Student: The target is the EIIA component of an ascorbate-specific PTS system from Atopobiaceae: MADSQKFAFQDMLKVENIQILDSVQDWREGVRVSLDPLVKGGYAEQRYADNVVKDIESVGPYVVLTDDIALIHARPEEGAIKTQMGLLLLRKPVQFEGSDSCVTLLFALSAEDPNSHVDAIKVLATFCMDESKVARLKESETPEEIYHLLIAESEATDRAGESVLSASE

The starting binder is a nanobody, numbered sequentially along its chain: EVQLVESGGGLVQAGGSLRLSCAASGSVGSIKVAGWYRQAPGKQRVVVASIFGNGETLYSNSVKGRFTISRDNAKNTVYLQMNSLKPEDTAVYYCWLFDSSEPFYWGQGTQVTVSS

Backbone model:
């Protein structure tokens, strides 16, 4: 394995922050459940989840990135403590108020540092660009399988980043 | 508060080129990530290109080598140069922006239609 970036994706994600559930009652529960491991782990304050819900109610479902995928986040001053990521996979999708998209993958992000937002979004973007990778995540049966898929993608993204920088000229 | 305005879409023949622009206005902070996604008729939204604060770029396999994302920090503008366009590139293209102190921002979209 080549060296990861200094603030590597594997430092941001732990298997205990990955959850697979059949369903949630609504998008508010989806937000809270997706962030729960980060709150319990001390990466975000309790109010962080409440603030995400309030932000969505106020300005709409900014967290929905594509069909299937949301990035559950708020500004650091709304309760982020330390940079960490989680993931909630839902077997039955949830619909956010104000969006036609049905979401099955709720990535959770607490980000204290502006650079950690970039690193998280880099990895997430590779899934947003490739429906087959999303399908593979959705087929996963255990958090460990998901964890390994995400780590493998982070490593591939590091190599693709080198190729993309060369090609962008 | 930030506003995004996309422009440059239109109708073009296969093999042609278009350049999309996305102008950000308002209280724009330090842009950390910007990009383009598209939604074709009856298809899911996909991100096609991203550019990061350090100049790194990412492209989907479907556009790699044909599309080039760039930005002009002085103008708070992000560009997508689309060459060798194919009918499957037909979609509404949306600019998006993420800065370190604000929620994710979206533009209104610009239609690109590539005729065969």
């Amino acid at each position: 394995m080549a060296d990861s970036q200094k603030f590597a994706f594997q430092d941001m994600l732990k298997v205990e922050n990955i959850q697979i559930l059949d369903s949630v009652q609504d998008w508010r529960e989806g937000v809270r459940v997706s962030l729960d491991p980060l709150v319990k782990g001390g990466y975000a304050e309790q109010r962080y989840a409440d603030n995400v819900v309030k932000d969505i109610e106020s300005v709409g479902p900014y967290v929905v990135l594509t069909d299937d995928i949301a990035l559950i986040h708020a500004r650091p001053e709304e309760g982020a403590i330390k940079t960490q990521m989680g993931l909630l996979l839902l077997r039955k999708p949830v619909q956010f108020e104000g969006s036609d998209s049905c979401v099955t993958l709720l990535f959770a992000l607490s980000a204290e540092d502006p650079n950690s937002h970039v690193d998280a979004i880099k990895v997430l973007a590779t899934f947003c660009m490739d429906e087959s990778k999303v399908a593979r995540l959705k087929e996963s049966e255990t958090p460990e399988e998901i964890y390994h898929l995400l780590i493998a993608e982070s490593e591939a993204t590091d190599r693709a980043g080198e190729s993309v920088l060369s090609a962008s000229e | 508060e930030v506003q995004l305005v996309e422009s440059g879409g239109g109708l073009v023949q296969a093999g042609g080129s278009l350049r999309l622009s996305c102008a950000a206005s308002g209280s724009v902070g330090s842009i950390k990530v910007a990009g383009w996604y598209r939604q074709a008729p009856g298809k899911q939204r996909v991100v096609v290109a991203s550019i990061f604060g350090n100049g790194e770029t990412l492209y989907s396999n479907s556009v790699k080598g044909r599309f080039t994302i760039s930005r002009d920090n002085a103008k708070n503008t992000v560009y997508l140069q689309m060459n060798s366009l194919k009918p499957e590139d037909t979609a509404v293209y949306y600019c998006w922006l993420f800065d370190s102190s604000e929620p994710f921002y979206w533009g209104q979209g610009t239609q690109v239609t590539v005729s065969s």

How does it sit?

Tutor: Its CDR3 lies against the target's Tyr62, Leu65, His73 and His117, while CDR1 and CDR2 cover the helical stretch from Pro114 to Met129. The framework joins in, with Val47 hydrogen bonding backbone to backbone with target Cys128. All structures and binding effects here are computed from modelled interfaces, not measured.

Student: Take Y59K+F98L. Binder Tyr59 grazes target Met129, and Phe98 in CDR3 rests on His73, His117 and Ile121. Is this variant predicted to bind better?

Tutor: No, worse, and it has no reliable pose. Leucine may cover the histidines less well than a ring, though Lys59 could also be responsible.

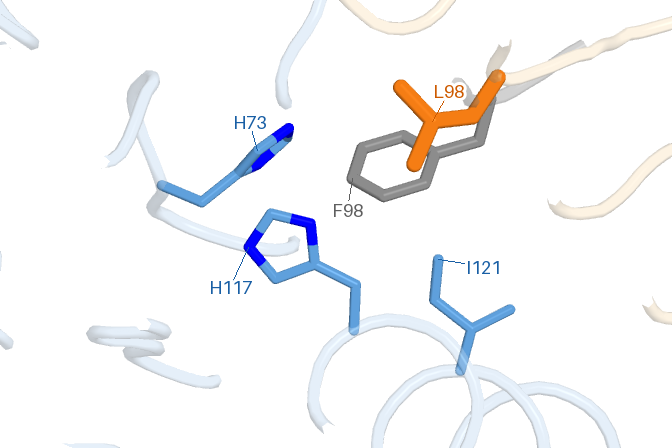
F98L is overlaid on the parent's pose beside His73, His117 and Ile121, with the old side chain gray, the new one orange and target residues blue. Each close-up shows one of several predicted models, with close polar atoms joined by dashes; the text goes by what most predictions agree on, which may be fewer bonds.

Student: In S101R+E102Y, both old CDR3 residues only brush target Arg75. What is the predicted effect on affinity?

Tutor: Positive, so this becomes the parent. Arg101 finds no lasting partner and Tyr102 only skims Arg75, so the contacts don't explain the gain.

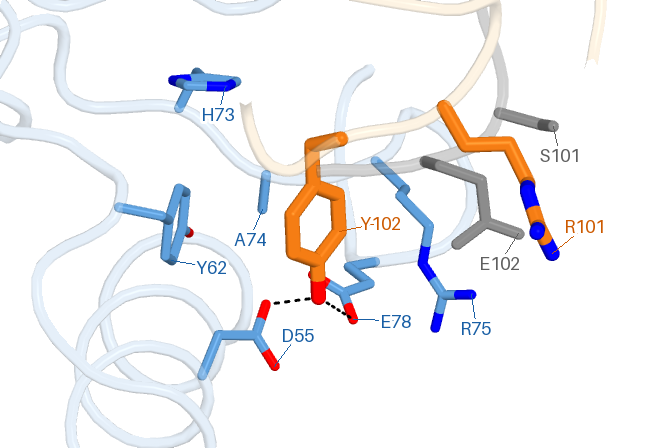
S101R+E102Y is shown near target Tyr62, His73, Arg75 and Glu78.

Student: With V33I+Y102H, Val33 in CDR1 sits against target Ile121, and Tyr102 skims Arg75. How does modelled recognition change?

Tutor: It worsens greatly, with no dependable pose. Isoleucine might crowd Ile121, or histidine might be a poor substitute for the larger ring.

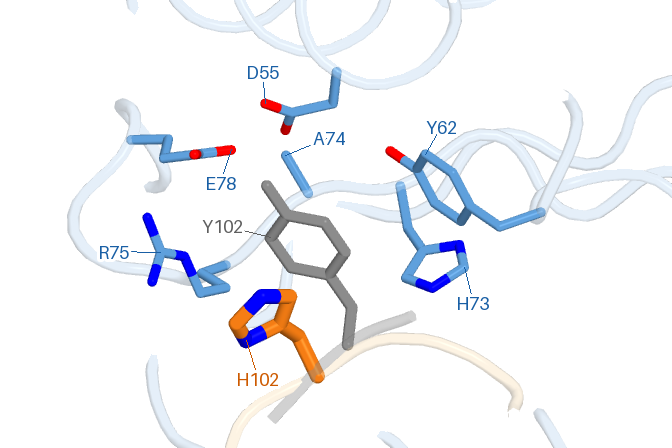
Y102H is overlaid on the parent's pose near target Tyr62, His73 and Arg75.

Student: For L58Y+F98V, Leu58 in CDR2 leans on target Met129, and Phe98 on His117. What happens to predicted binding strength?

Tutor: It falls sharply, and the binder's placement is uncertain. Valine may be too short to replace the ring, and tyrosine may fit badly beside Met129.

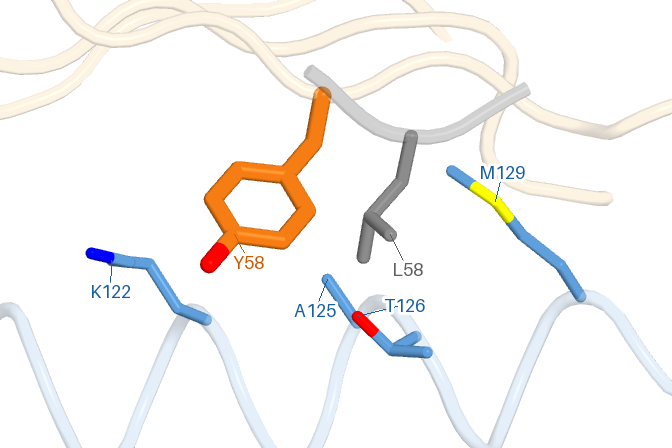
L58Y is shown with target Lys122, Ala125, Thr126 and Met129.

Student: Is E56D+P103R expected to favour binding? Glu56 in CDR2 forms a salt bridge with target Lys122, and Pro103 in CDR3 touches Tyr62.

Tutor: Yes, strongly, and it is the new parent. Asp56 keeps the bridge. Arg103 still touches Tyr62 and adds a salt bridge to target Asp55, despite the like charge of Arg75 nearby. Binder Tyr102 also gains a backbone hydrogen bond to His73 and contact with Pro76. The new charge pair plausibly anchors the loop.

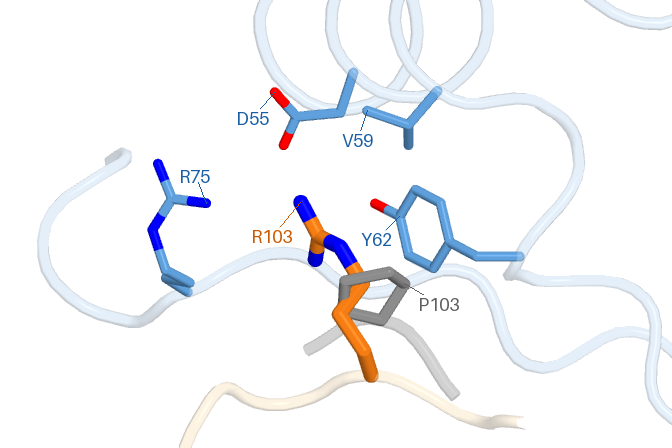
P103R is shown among target Asp55, Val59, Tyr62 and Arg75.

Student: In N54L+F104L, Asn54 has no regular partner, while Phe104 in CDR3 nestles among target Leu65, Leu71, His73 and Ile121. Is this a better predicted binder?

Tutor: No, far worse. Leu54 makes no lasting contact either, and Leu104 keeps Leu65 and His73 but loses Leu71 and Ile121. Incomplete filling of that largely hydrophobic pocket is the likelier cause.

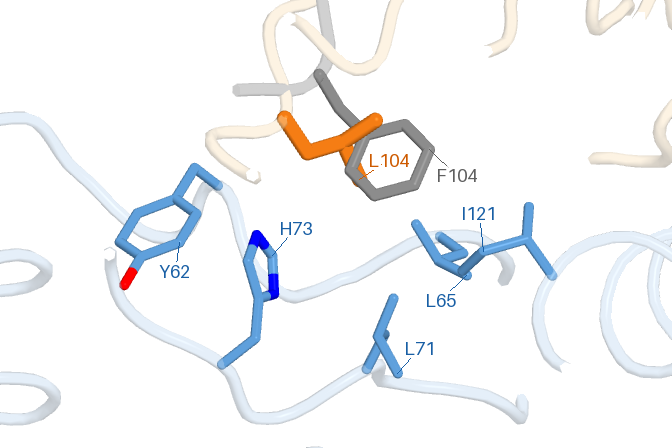
F104L is shown with target Leu65, Leu71, His73 and Ile121.

Student: What about Y102L+R103F? Tyr102 now lies across target Arg75, Pro76, Asp113, Pro114 and His117, and Arg103 pairs with Asp55. Which way does computed affinity move?

Tutor: Down. Leu102 keeps the backbone bond to His73 but otherwise touches only Arg75 and His117. Phe103 rests on Val59 and Tyr62 without a salt bridge. Either loss could matter.

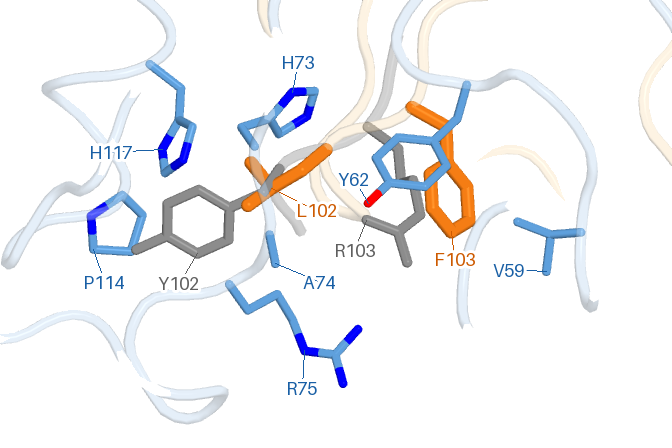
Y102L+R103F is shown with target Val59, Tyr62, His73, Arg75 and His117.

Student: R103K+F104M replaces the arginine bridging to target Asp55 and the ring in the Leu71 pocket. How does predicted recognition respond?

Tutor: It becomes much poorer. Lys103 loses the bridge and merely grazes Val59, so positive charge alone seems insufficient. Met104 touches Tyr62, Leu65 and His73 but misses Leu71 and Ile121.

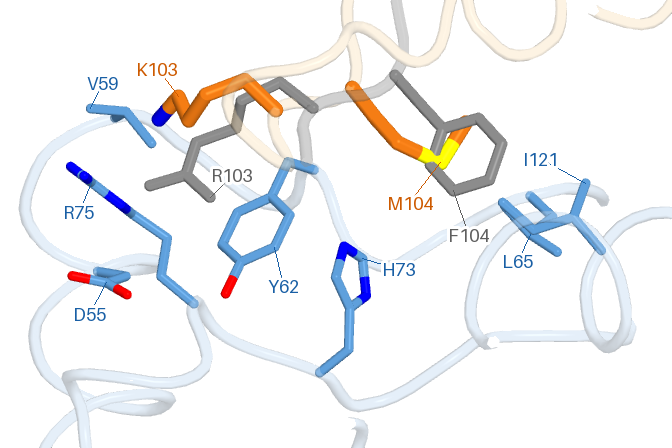
R103K+F104M is shown with target Asp55, Val59, Tyr62, Leu65 and His73.

Student: In F98W+Y102W, Phe98 contacts target His117 and Ile121, and Tyr102 spreads from Arg75 to His117. What is the impact on modelled binding strength?

Tutor: A large decrease, with no trustworthy pose. Both old rings meet His117, so two bulkier ones may not fit there.

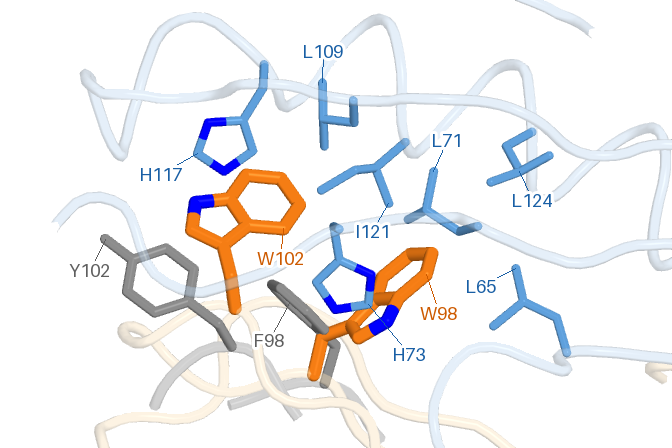
F98W+Y102W is shown near target Leu71, His73, His117 and Ile121.

Student: Is F52D+R101Q predicted to be favourable? Phe52 in CDR2 lies on target Val118 and Lys122, and Arg101 brushes Arg75.

Tutor: It is about neutral, so the parent stays. Asp52 gives up Val118 but forms a salt bridge with Lys122, and Gln101 still only brushes Arg75. Charge pairing may offset the lost hydrophobic contact.

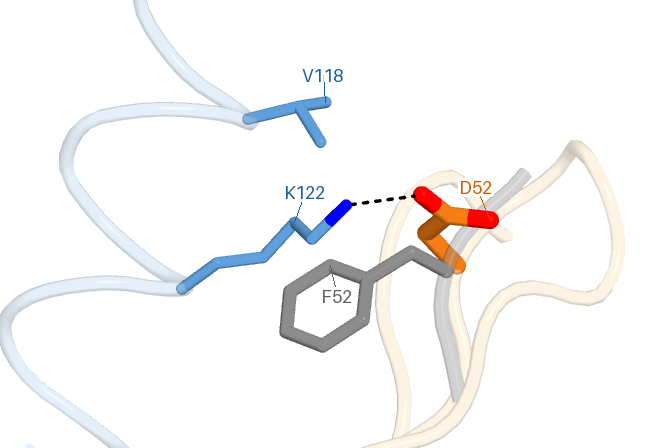
F52D is shown beside target Val118 and Lys122.

Student: With L58T+F98T, Leu58 touches target Met129 and Thr157, and Phe98 touches His117 and Ile121. Is binding predicted to improve?

Tutor: No, it is much worse. Thr58 hardly reaches Met129, Thr98 hardly reaches Ile121, and binder Tyr102 loses Arg75 and Pro76. These short, polar side chains probably leave hydrophobic surface poorly covered.

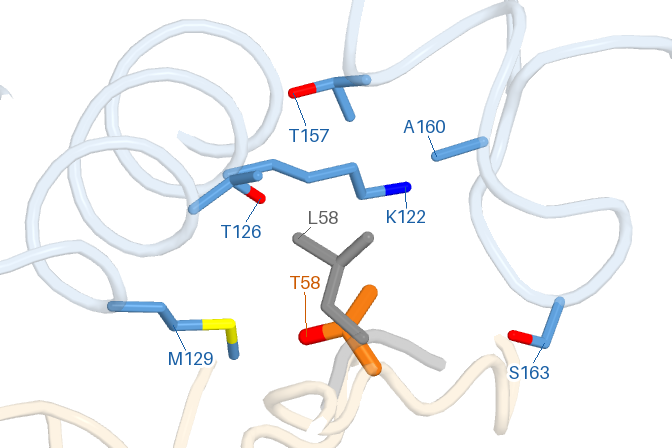
L58T is shown with target Lys122, Thr126, Met129 and Thr157.

Student: In D56E+Y59F, Asp56 pairs with target Lys122, and Tyr59 grazes Met129. What is the expected effect on affinity?

Tutor: Essentially none, and the parent stays. Glu56 keeps the bridge and touches Gly161, while Phe59 remains marginal. Either acid seems to serve, which suggests that Arg103 drove the earlier gain from E56D+P103R.

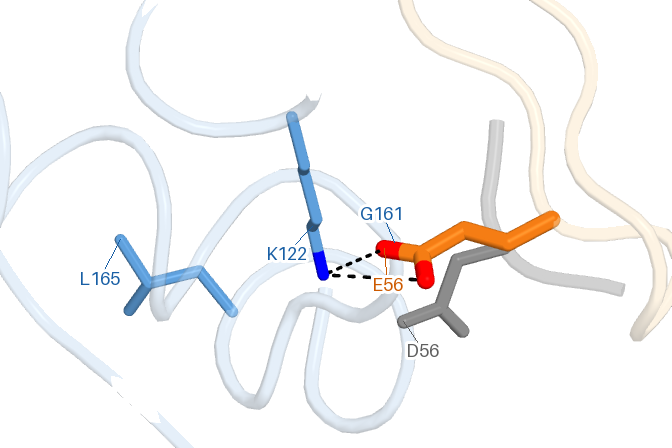
D56E is shown with target Lys122, Gly161 and Leu165.

Student: For R103Q+F104A, the old residues hold target Asp55 and Tyr62 and fill the pocket by Leu71. How is modelled recognition altered?

Tutor: It deteriorates badly, and no convincing pose emerges. Glutamine cannot form a salt bridge and alanine cannot fill the pocket, so two likely anchors go together.

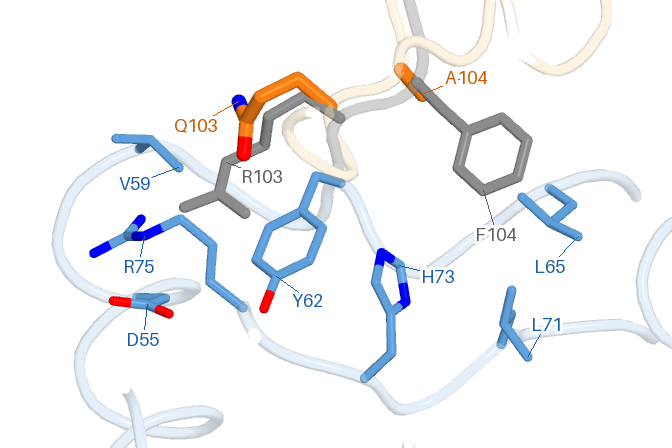
R103Q+F104A is shown with target Asp55, Tyr62, Leu65, Leu71 and His73.

Student: In F52W+L58M, Phe52 covers target Val118 and Lys122, and Leu58 meets Met129 and Thr157. How does computed binding strength fare?

Tutor: It drops steeply. Trp52 adds Ile121 and Ala125, and Met58 trades Thr157 for Lys122. However, binder Val33 loses Ile121 and Phe104 loses Leu71, so the added bulk may displace more useful contacts.

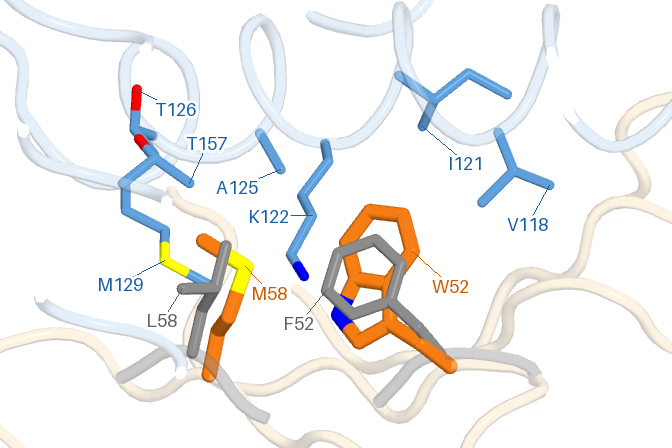
F52W+L58M is shown with target Val118, Ile121, Lys122, Ala125 and Met129.

Student: Would K32L+D99N be favourable in the prediction? Lys32 in CDR1 touches target Pro114, and Asp99 in CDR3 has no regular partner.

Tutor: Yes, and it becomes the parent. Leu32 touches both Pro114 and Val118, Asn99 stays unengaged, and binder Phe98 picks up His73. Leucine plausibly suits that nonpolar patch better than lysine, though removing the charge at 99 may contribute.

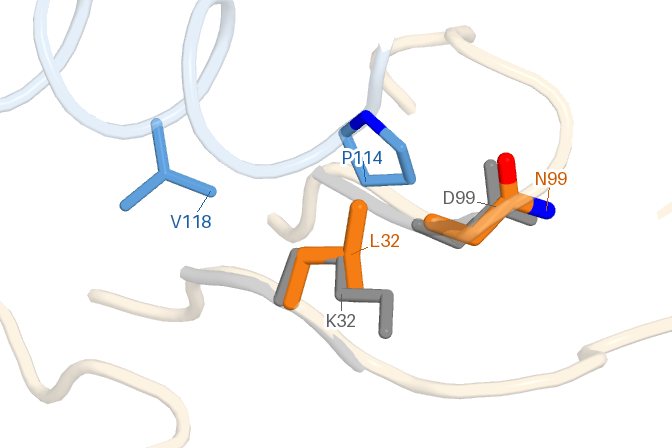
K32L+D99N is shown near target Pro114 and Val118.

Student: In L58D+F104Y, Leu58 rests on target Met129, and Phe104 sits among Leu65, Leu71, His73 and Ile121. Is the variant predicted to be stronger?

Tutor: No, far weaker, with an uncertain pose. Putting a charge against methionine or a hydroxyl into a greasy pocket could each be costly.

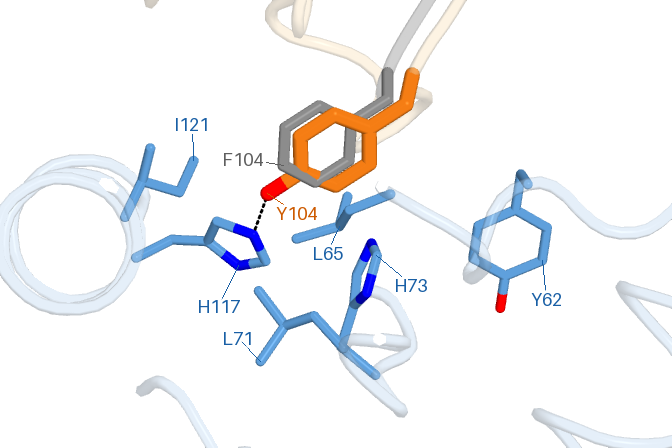
F104Y is shown with target Leu65, Leu71, His73 and Ile121.

Student: With L58I+R103F, Leu58 contacts target Met129, and Arg103 holds Asp55 and Tyr62. What is the computed effect on affinity?

Tutor: Negative. Ile58 keeps Met129, while Phe103 again lies on Val59 and Tyr62, and binder Arg101 loses a backbone hydrogen bond to Arg75. Both variants carrying R103F fall behind, which points to the missing salt bridge.

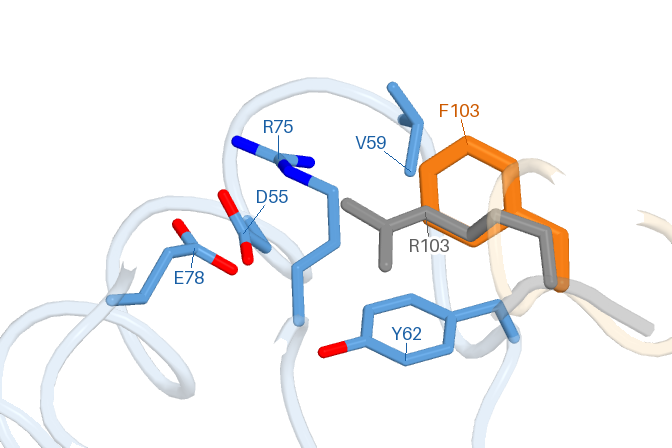
R103F is shown with target Asp55, Val59, Tyr62 and Arg75.

Student: Which design is best overall?

Tutor: The one carrying K32L+E56D+D99N+S101R+E102Y+P103R, predicted to bind far better than the start, with a confidently modelled interface: EVQLVESGGGLVQAGGSLRLSCAASGSVGSILVAGWYRQAPGKQRVVVASIFGNGDTLYSNSVKGRFTISRDNAKNTVYLQMNSLKPEDTAVYYCWLFNSRYRFYWGQGTQVTVSS

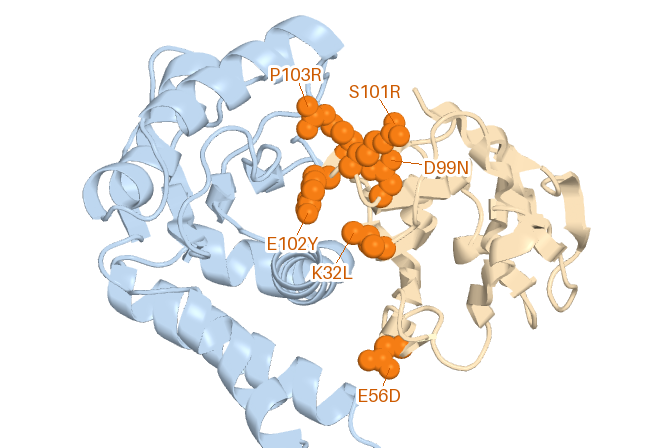
The whole final complex is shown with the target pale blue, the binder pale orange and the changed side chains as orange spheres.

Student: So what does this target want from a binder?

Tutor: The predictions favour a CDR3 with Phe98 against the target's His73, His117 and Ile121, Tyr102 across Arg75, Pro76 and Pro114, Arg103 reaching Asp55, and Phe104 in the pocket by Leu65 and Leu71. Around that, they favour Leu32 and Val33 on the nonpolar helix face, either acid at 56 for target Lys122, and Leu58 on Met129. In the framework, Val47 bonds to target Cys128 and Arg45 pairs with Asp67. Positions 52 and 101 seem more forgiving, accepting aspartate and glutamine together.

They argue against resizing the rings at 98 and 104 or making them polar, replacing Arg103 even with lysine, and adding bulk at 52 and 58 together. Because the edits come in pairs, each single-position preference remains an inference.